Client: This site on phytanoyl-CoA dioxygenase mixes oily side chains with charged groups and loop backbone. How can a small binder cover the greasy parts while satisfying the polar ones?

The target sequence: MRARLADRGYARWDGRLDAAACDALADLFGHLPPDQPGLRIDPTRCAALAAYRAIAPTLIDLLGPRARPVRALLFDKRDGANWALGWHQDRTVEVAEWIDVPGFGPWTRKQDRLHVAPPIAVLTAMVTVRLHLDPVGPDNGPLHVAPGSHRLGVIAEAAIDAVVERCGSAVCLAEAGDIWFYATPILHGSARAASGRRRRVLQMDIAAADLPGGLRWAADAL

The starting binder, a 63-residue minibinder: FEEEFEFAKFMLKQVDSPEAKEKFEKLKKAYEKLRKNRTPETEKEFEKAYDEFLDLVFKEHYF

Here is the predicted structure of the unmutated complex.
Amino acid sequence: MRARLADRGYARWDGRLDAAACDALADLFGHLPPDQPGLRIDPTRCAALAAYRAIAPTLIDLLGPRARPVRALLFDKRDGANWALGWHQDRTVEVAEWIDVPGFGPWTRKQDRLHVAPPIAVLTAMVTVRLHLDPVGPDNGPLHVAPGSHRLGVIAEAAIDAVVERCGSAVCLAEAGDIWFYATPILHGSARAASGRRRRVLQMDIAAADLPGGLRWAADAL
Amino acid sequence: FEEEFEFAKFMLKQVDSPEAKEKFEKLKKAYEKLRKNRTPETEKEFEKAYDEFLDLVFKEHYF
Repeated sequence: MRARLADRGYARWDGRLDAAACDALADLFGHLPPDQPGLRIDPTRCAALAAYRAIAPTLIDLLGPRARPVRALLFDKRDGANWALGWHQDRTVEVAEWIDVPGFGPWTRKQDRLHVAPPIAVLTAMVTVRLHLDPVGPDNGPLHVAPGSHRLGVIAEAAIDAVVERCGSAVCLAEAGDIWFYATPILHGSARAASGRRRRVLQMDIAAADLPGGLRWAADAL
Repeated sequence: FEEEFEFAKFMLKQVDSPEAKEKFEKLKKAYEKLRKNRTPETEKEFEKAYDEFLDLVFKEHYF
């Protein structure tokens, strides 16, 4: 895992979640309103999942013994709530409170949760995981990544297409119970799901370090 | 197309952004053209405006 993430910035977990772990993940989606495309959830709830315990040894090996979920999102692509995302980097972290710290900004609110754009060094010390509940073939909105782009720091919007051309792209297909790991700053995107298809994903951002300047991860204040 | 437009209307209500309102107006105009005359060109214009609107909303305001 470590060598693949360092080199390419993405890798599939060598295991697969069993049916019991997938059923427990599916229960999380019971809290998602039927018309919502996704939901930000309390990342401390994710740490208690059997699915998290299955990957926790890998996350500890990558990030150290303090590795924990610091942000968690549910995605549910289906007819009537279907979208694409173009190539981008995840540029924000979820924090407990606004504290002005050099290099942190701009600030935003997403689903009433406070976010800030950190220095790139914060993001390069993180890993993102996507837990798949549904099969993801070529026509069901797979994750795309630009291999190696995680090493380039902050990529300006105007430079993204050129970077993708140089890095190439890889498609992250999945069976139900598969987990994709990626370096949090990697360029990525996804297409819309095919008509009549559903794609449920739990995404978690994992960090071991504390934030500087008295800032706290929202997860650490719960 | 109607489902997509209704979803975009719902998503516009979730954000408070002048940029999102501008992109939604492009989408609304594209939808009106599509309703009047459904051709490959009006379908493509709608799909482009839809993807651009949701890309902004999800990247900057929702996810």

Consultant: Mainly through its first and third helices. All structures and binding effects here are computed estimates, untested by experiment. Each candidate makes swaps in the best design so far and is compared with it.

Client: Is F7->Y + M11->F + E60->M a stronger binder?

Consultant: No, it is predicted to be weaker. Binder F7 and M11 flank target P37, while E60 only grazes target K110. Larger side chains might crowd the proline, but the candidate has no reliable pose to show that.

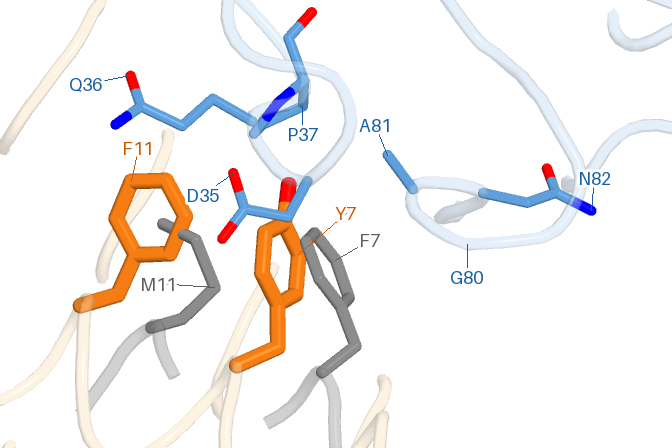
F7->Y + M11->F near target P37, G80 and A81, with old side chains gray, new ones orange and target residues blue. Here and below, any dashes link polar atoms that lie close in one sampled model; only those that persist from model to model count as bonds in the text.

Client: Is E3->L + Q14->E + D51->G + F58->W tighter or looser?

Consultant: Looser, by prediction, with its placement uncertain. Glycine gives up D51's salt bridge to target R192 and can destabilize a helix. Tryptophan also adds bulk where F58 meets target P37 and W83.

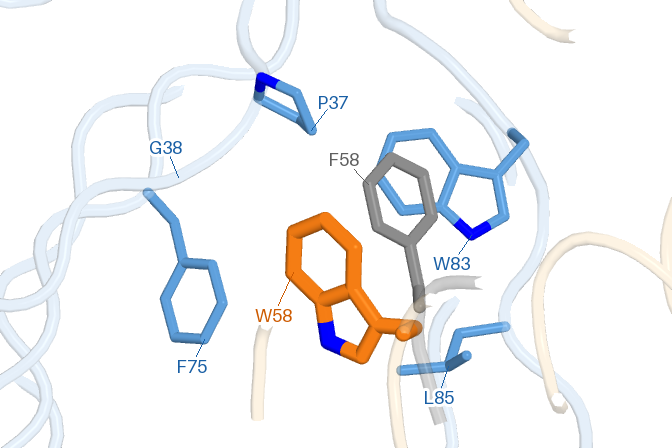
F58->W beside target P37, F75 and W83.

Client: What would you anticipate from H61->D + Y62->H?

Consultant: A predicted decline. Binder Y62 rests against target P37 and Q111 and hydrogen-bonds to Q36 and the G38 backbone. A smaller, more polar ring may cover this patch poorly, though no dependable pose emerges.

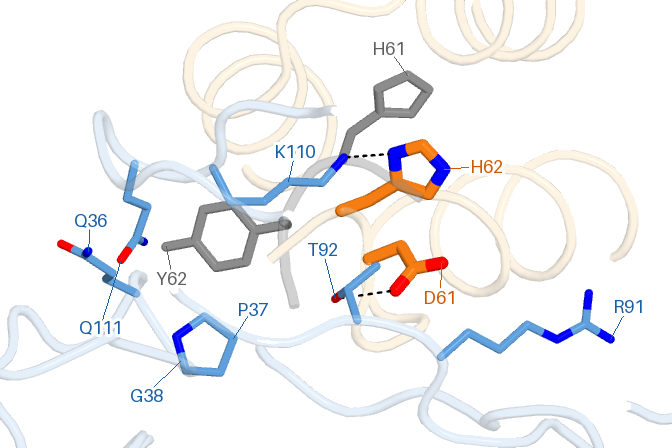
H61->D + Y62->H near target Q36, P37 and Q111.

Client: Does F7->M + E47->R + K59->R + F63->N strengthen binding?

Consultant: No, the prediction is weaker, without a settled pose. Binder E47 pairs with target R192, which arginine should repel. Asparagine also removes the terminal ring lying against target L73, F75 and W83.

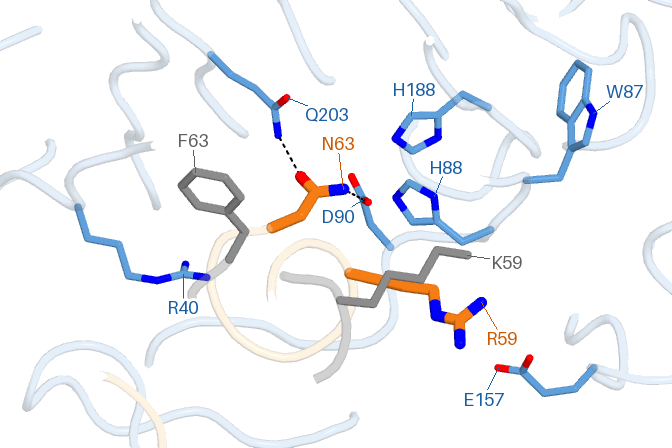
K59->R + F63->N near target R40, H88 and E157.

Client: Does D55->T tighten or loosen the hold?

Consultant: It tightens it in the model, and we keep it. Threonine preserves the hydrogen bond to the target's G86 backbone and adds contact with H88, plausibly suiting this loop because it offers both a hydroxyl and a methyl. Target R192 meanwhile trades binder D51 for E4 as its salt-bridge partner.

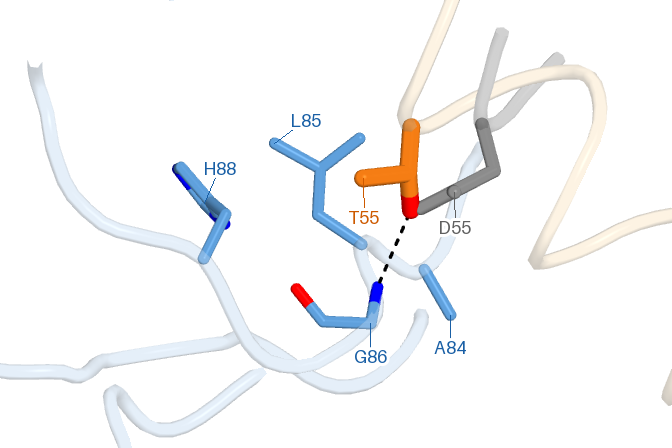
D55->T beside target G86 and H88.

Client: What should I expect from F10->R + L54->A?

Consultant: A steep predicted decline. Binder F10 lies against target D35, and L54 against W83. Arginine might seem a partner for the aspartate, but no credible pose results. Losing nonpolar cover at both places is a possible cause.

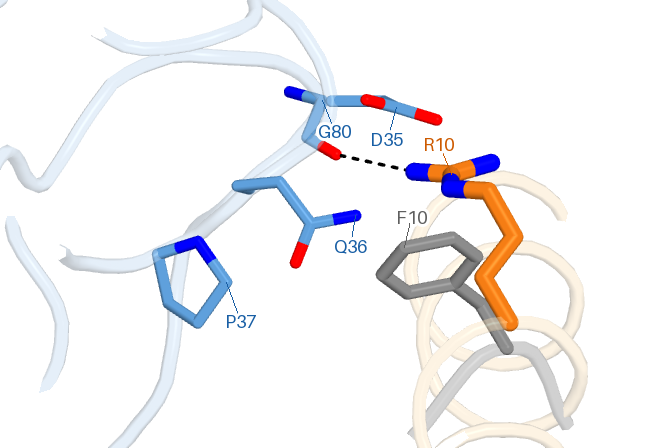
F10->R near target D35 and Q36.

Client: Is F7->W + F58->M + Y62->F a stronger binder?

Consultant: Yes, it is predicted to be stronger and becomes the best design so far. Tryptophan keeps the contacts with target P37 and A81 through W83, reaches G80 and hydrogen-bonds to the D35 backbone, something phenylalanine's ring cannot do. Binder M58 retains its predecessor's hydrophobic neighbors, while F62 loses the bond to target G38 but stays against P37 and F75. Tryptophan is an attractive explanation, but the swaps share the credit.

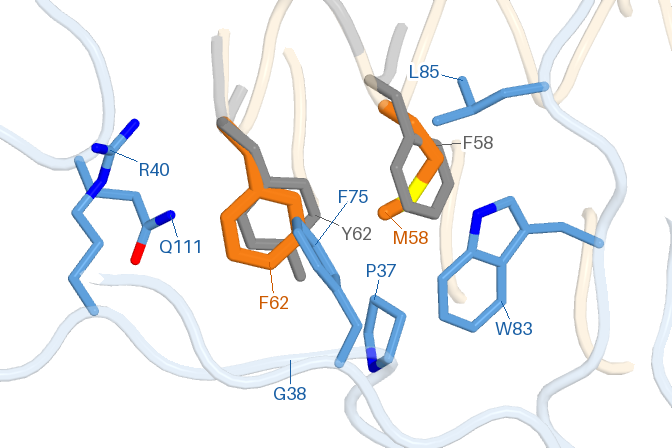
F58->M + Y62->F among target P37, F75 and W83.

Client: Is W7->Q + Y50->N + F63->I tighter or looser?

Consultant: Much looser in the prediction, with no trustworthy placement. Three aromatics go together: W7 from its loop contacts, Y50 from target N82 and R192, and F63 from target L73, F75 and L85. The smaller replacements probably cover too little surface.

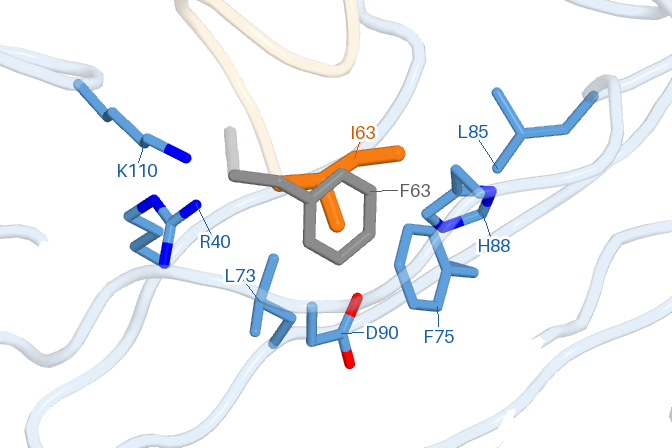
F63->I near target L73, F75 and L85.

Client: What would you anticipate from F10->R + T55->H + M58->W?

Consultant: A large computed decline. Binder T55 sits against target L85 and G86, and M58 among P37, F75 and W83. Bulky rings may not fit there, and F10's contact with target D35 and Q36 is also at stake. Without a firm pose, the cause stays open.

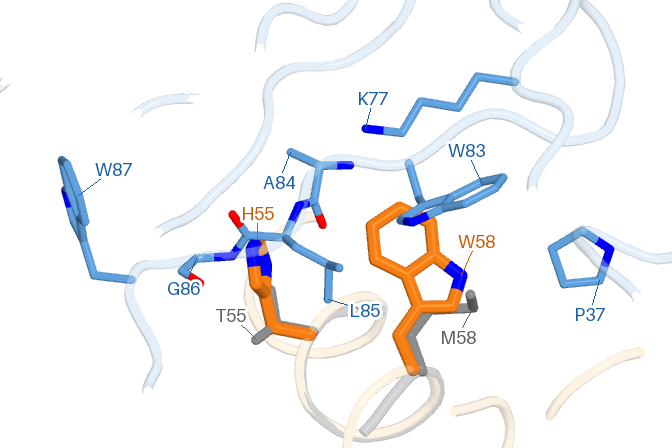
T55->H + M58->W laid onto the earlier design's pose, near target W83, L85 and G86.

Client: Does E19->K + L54->T bind more strongly?

Consultant: Yes, according to the prediction, and both swaps carry forward. Threonine still touches target W83 and adds a hydrogen bond to the A84 backbone, although binder E47 loses its salt bridge. Position 19, on the binder's second helix, has no steady target contact either way, so T54 is the likelier contributor.

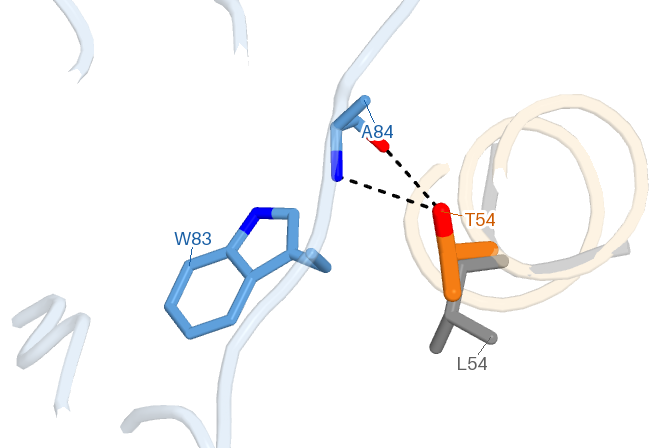
L54->T beside target W83 and A84.

Client: Does W7->F + T54->A + M58->F + F62->Y tighten or loosen binding?

Consultant: It loosens predicted binding sharply. Position 7 loses its bond to the target's D35 backbone, and alanine gives up both the A84 bond and the W83 contact. Binder F58 adds contact with target L85 and Y62 bonds to G38, but these apparently cannot compensate.

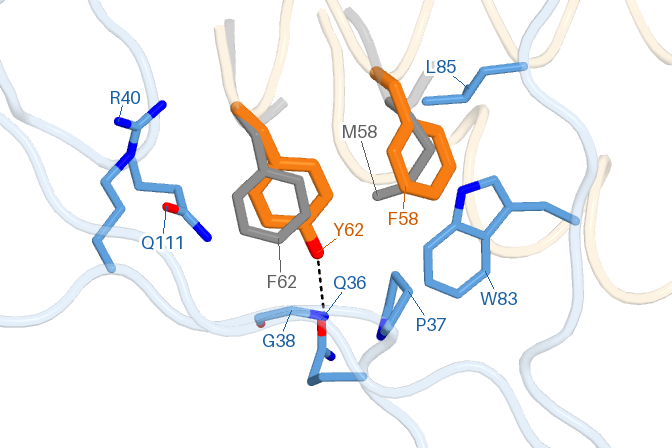
M58->F + F62->Y near target P37, G38 and L85.

Client: What would you expect from F10->G?

Consultant: A modeled decline. The ring's contact with target D35 and Q36 disappears, and backbone bonds shift around the binder's tail. This lone swap shows that the position matters, perhaps through both surface coverage and helix stability.

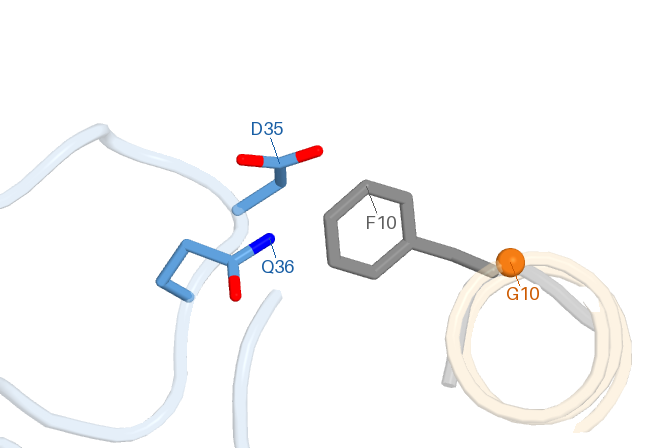
F10->G beside target D35 and Q36.

Client: Is E3->I + E4->D + E47->D + H61->L a stronger binder?

Consultant: Yes, it is predicted to be stronger, making it the best design so far. Both new aspartates form salt bridges with target R192, which the glutamates were hardly engaging. Binder I3 only brushes target G80, and L61 loses Q111 while keeping its backbone bond to R40. Better charge pairing is plausible, though no swap is isolated.

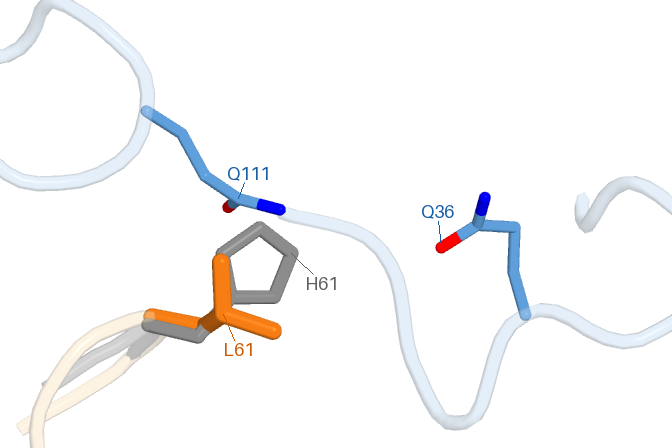
H61->L near target Q36 and Q111.

Client: Is F10->A + R35->K + L61->F tighter or looser?

Consultant: Looser, the model suggests. Alanine abandons target D35 and Q36, as glycine did, despite being good for helices, which points toward the missing ring. Binder position 35 has no steady target contact before or after, and F61 keeps the same backbone bond to target R40.

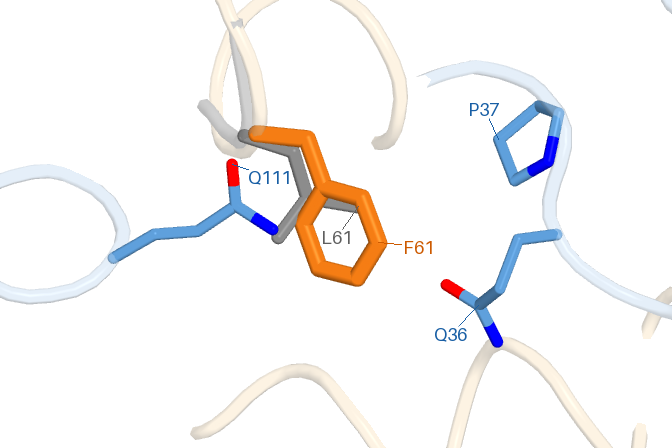
L61->F near target Q36, P37 and Q111.

Client: What would you anticipate from F10->L + D47->V + T54->N + F62->N?

Consultant: A large predicted decline. Binder N62 finds hydrogen bonds to target R40 and K110 but leaves the hydrophobic patch of P37, L73 and F75. Valine cannot form a salt bridge with target R192, N54 loses W83 and the A84 bond, and L10 merely skims D35. The new polar contacts seem a poor trade.

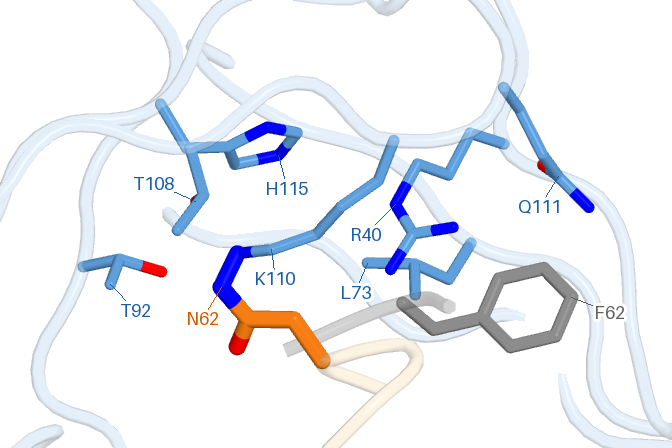
F62->N near target R40, L73 and K110.

Client: Does I3->M + W7->I + Y50->I + F62->Y strengthen binding?

Consultant: No, it is predicted to be far weaker. Of tryptophan's target contacts, I7 keeps only G80. Binder I50 loses the bond to the target's N82 backbone and hardly reaches R192, and M3 makes no steady contact. Y62 adds bonds to target G38 and R40, so the lost aromatics look more responsible.

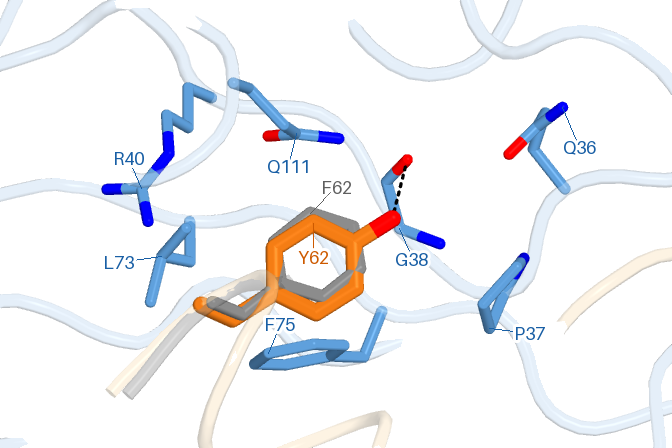
F62->Y near target P37, G38 and R40.

Client: Does F10->L + M11->S + Y50->T tighten or loosen the hold?

Consultant: It loosens it in the prediction. Binder L10 just grazes target D35, and S11 loses P37. T50 still touches target R192, but its hydroxyl, on a much shorter side chain, misses the N82 backbone.

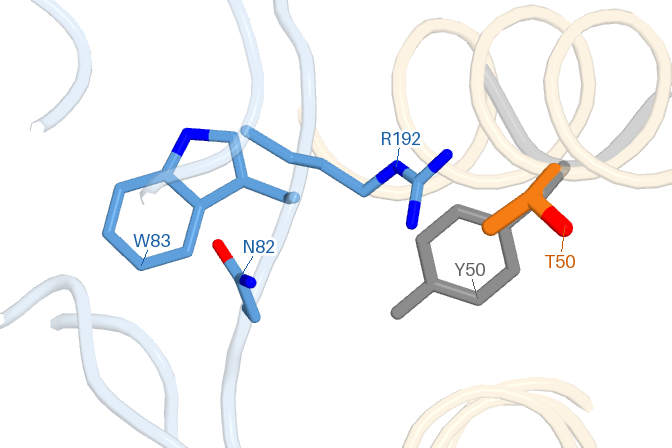
Y50->T near target N82 and R192.

Client: Which design comes out best overall?

Consultant: The one completed by E3->I + E4->D + E47->D + H61->L, which also carries F7->W, E19->K, L54->T, D55->T, F58->M and Y62->F. It is predicted to bind far better than the start, with a confidently modeled interface.

Its sequence: FEIDFEWAKFMLKQVDSPKAKEKFEKLKKAYEKLRKNRTPETEKEFDKAYDEFTTLVMKELFF

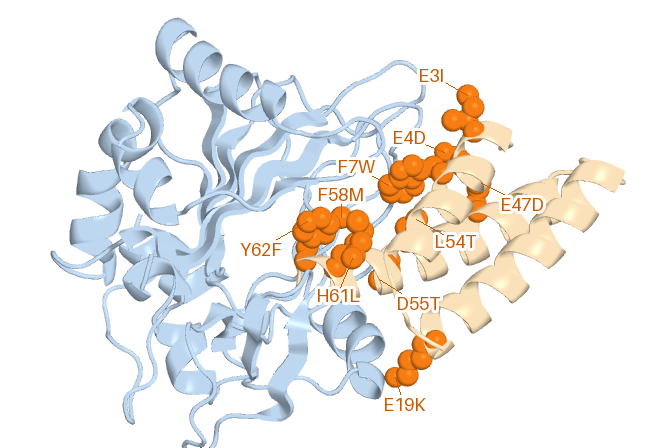
The final complex, with the target pale blue, the binder pale orange and side chains that differ from the start as orange spheres.

Client: So what does this target want from a binder?

Consultant: The predictions favor broad nonpolar cover combined with hydrogen bonds to its loop backbone. On the binder's first helix, that means tryptophan at 7, spanning target P37 and G80 through W83, phenylalanine at 10 against D35 and Q36, and methionine at 11 beside P37. Toward the binder's other end, M58, F62 and F63 together cover target P37, L73, F75, W83 and L85.

Binder Y50 and threonines at 54 and 55 supply bonds to the target backbone at N82, A84 and G86, while aspartates at binder positions 4, 47 and 51 pair with target R192.

The predictions argue against shrinking the binder's aromatics at 7, 10 and 50, putting small polar residues at 62 or 63, placing tryptophan at 58, or removing the acids facing target R192. Only D55->T and F10->G are assessed alone, so the other preferences are inferences from combined swaps.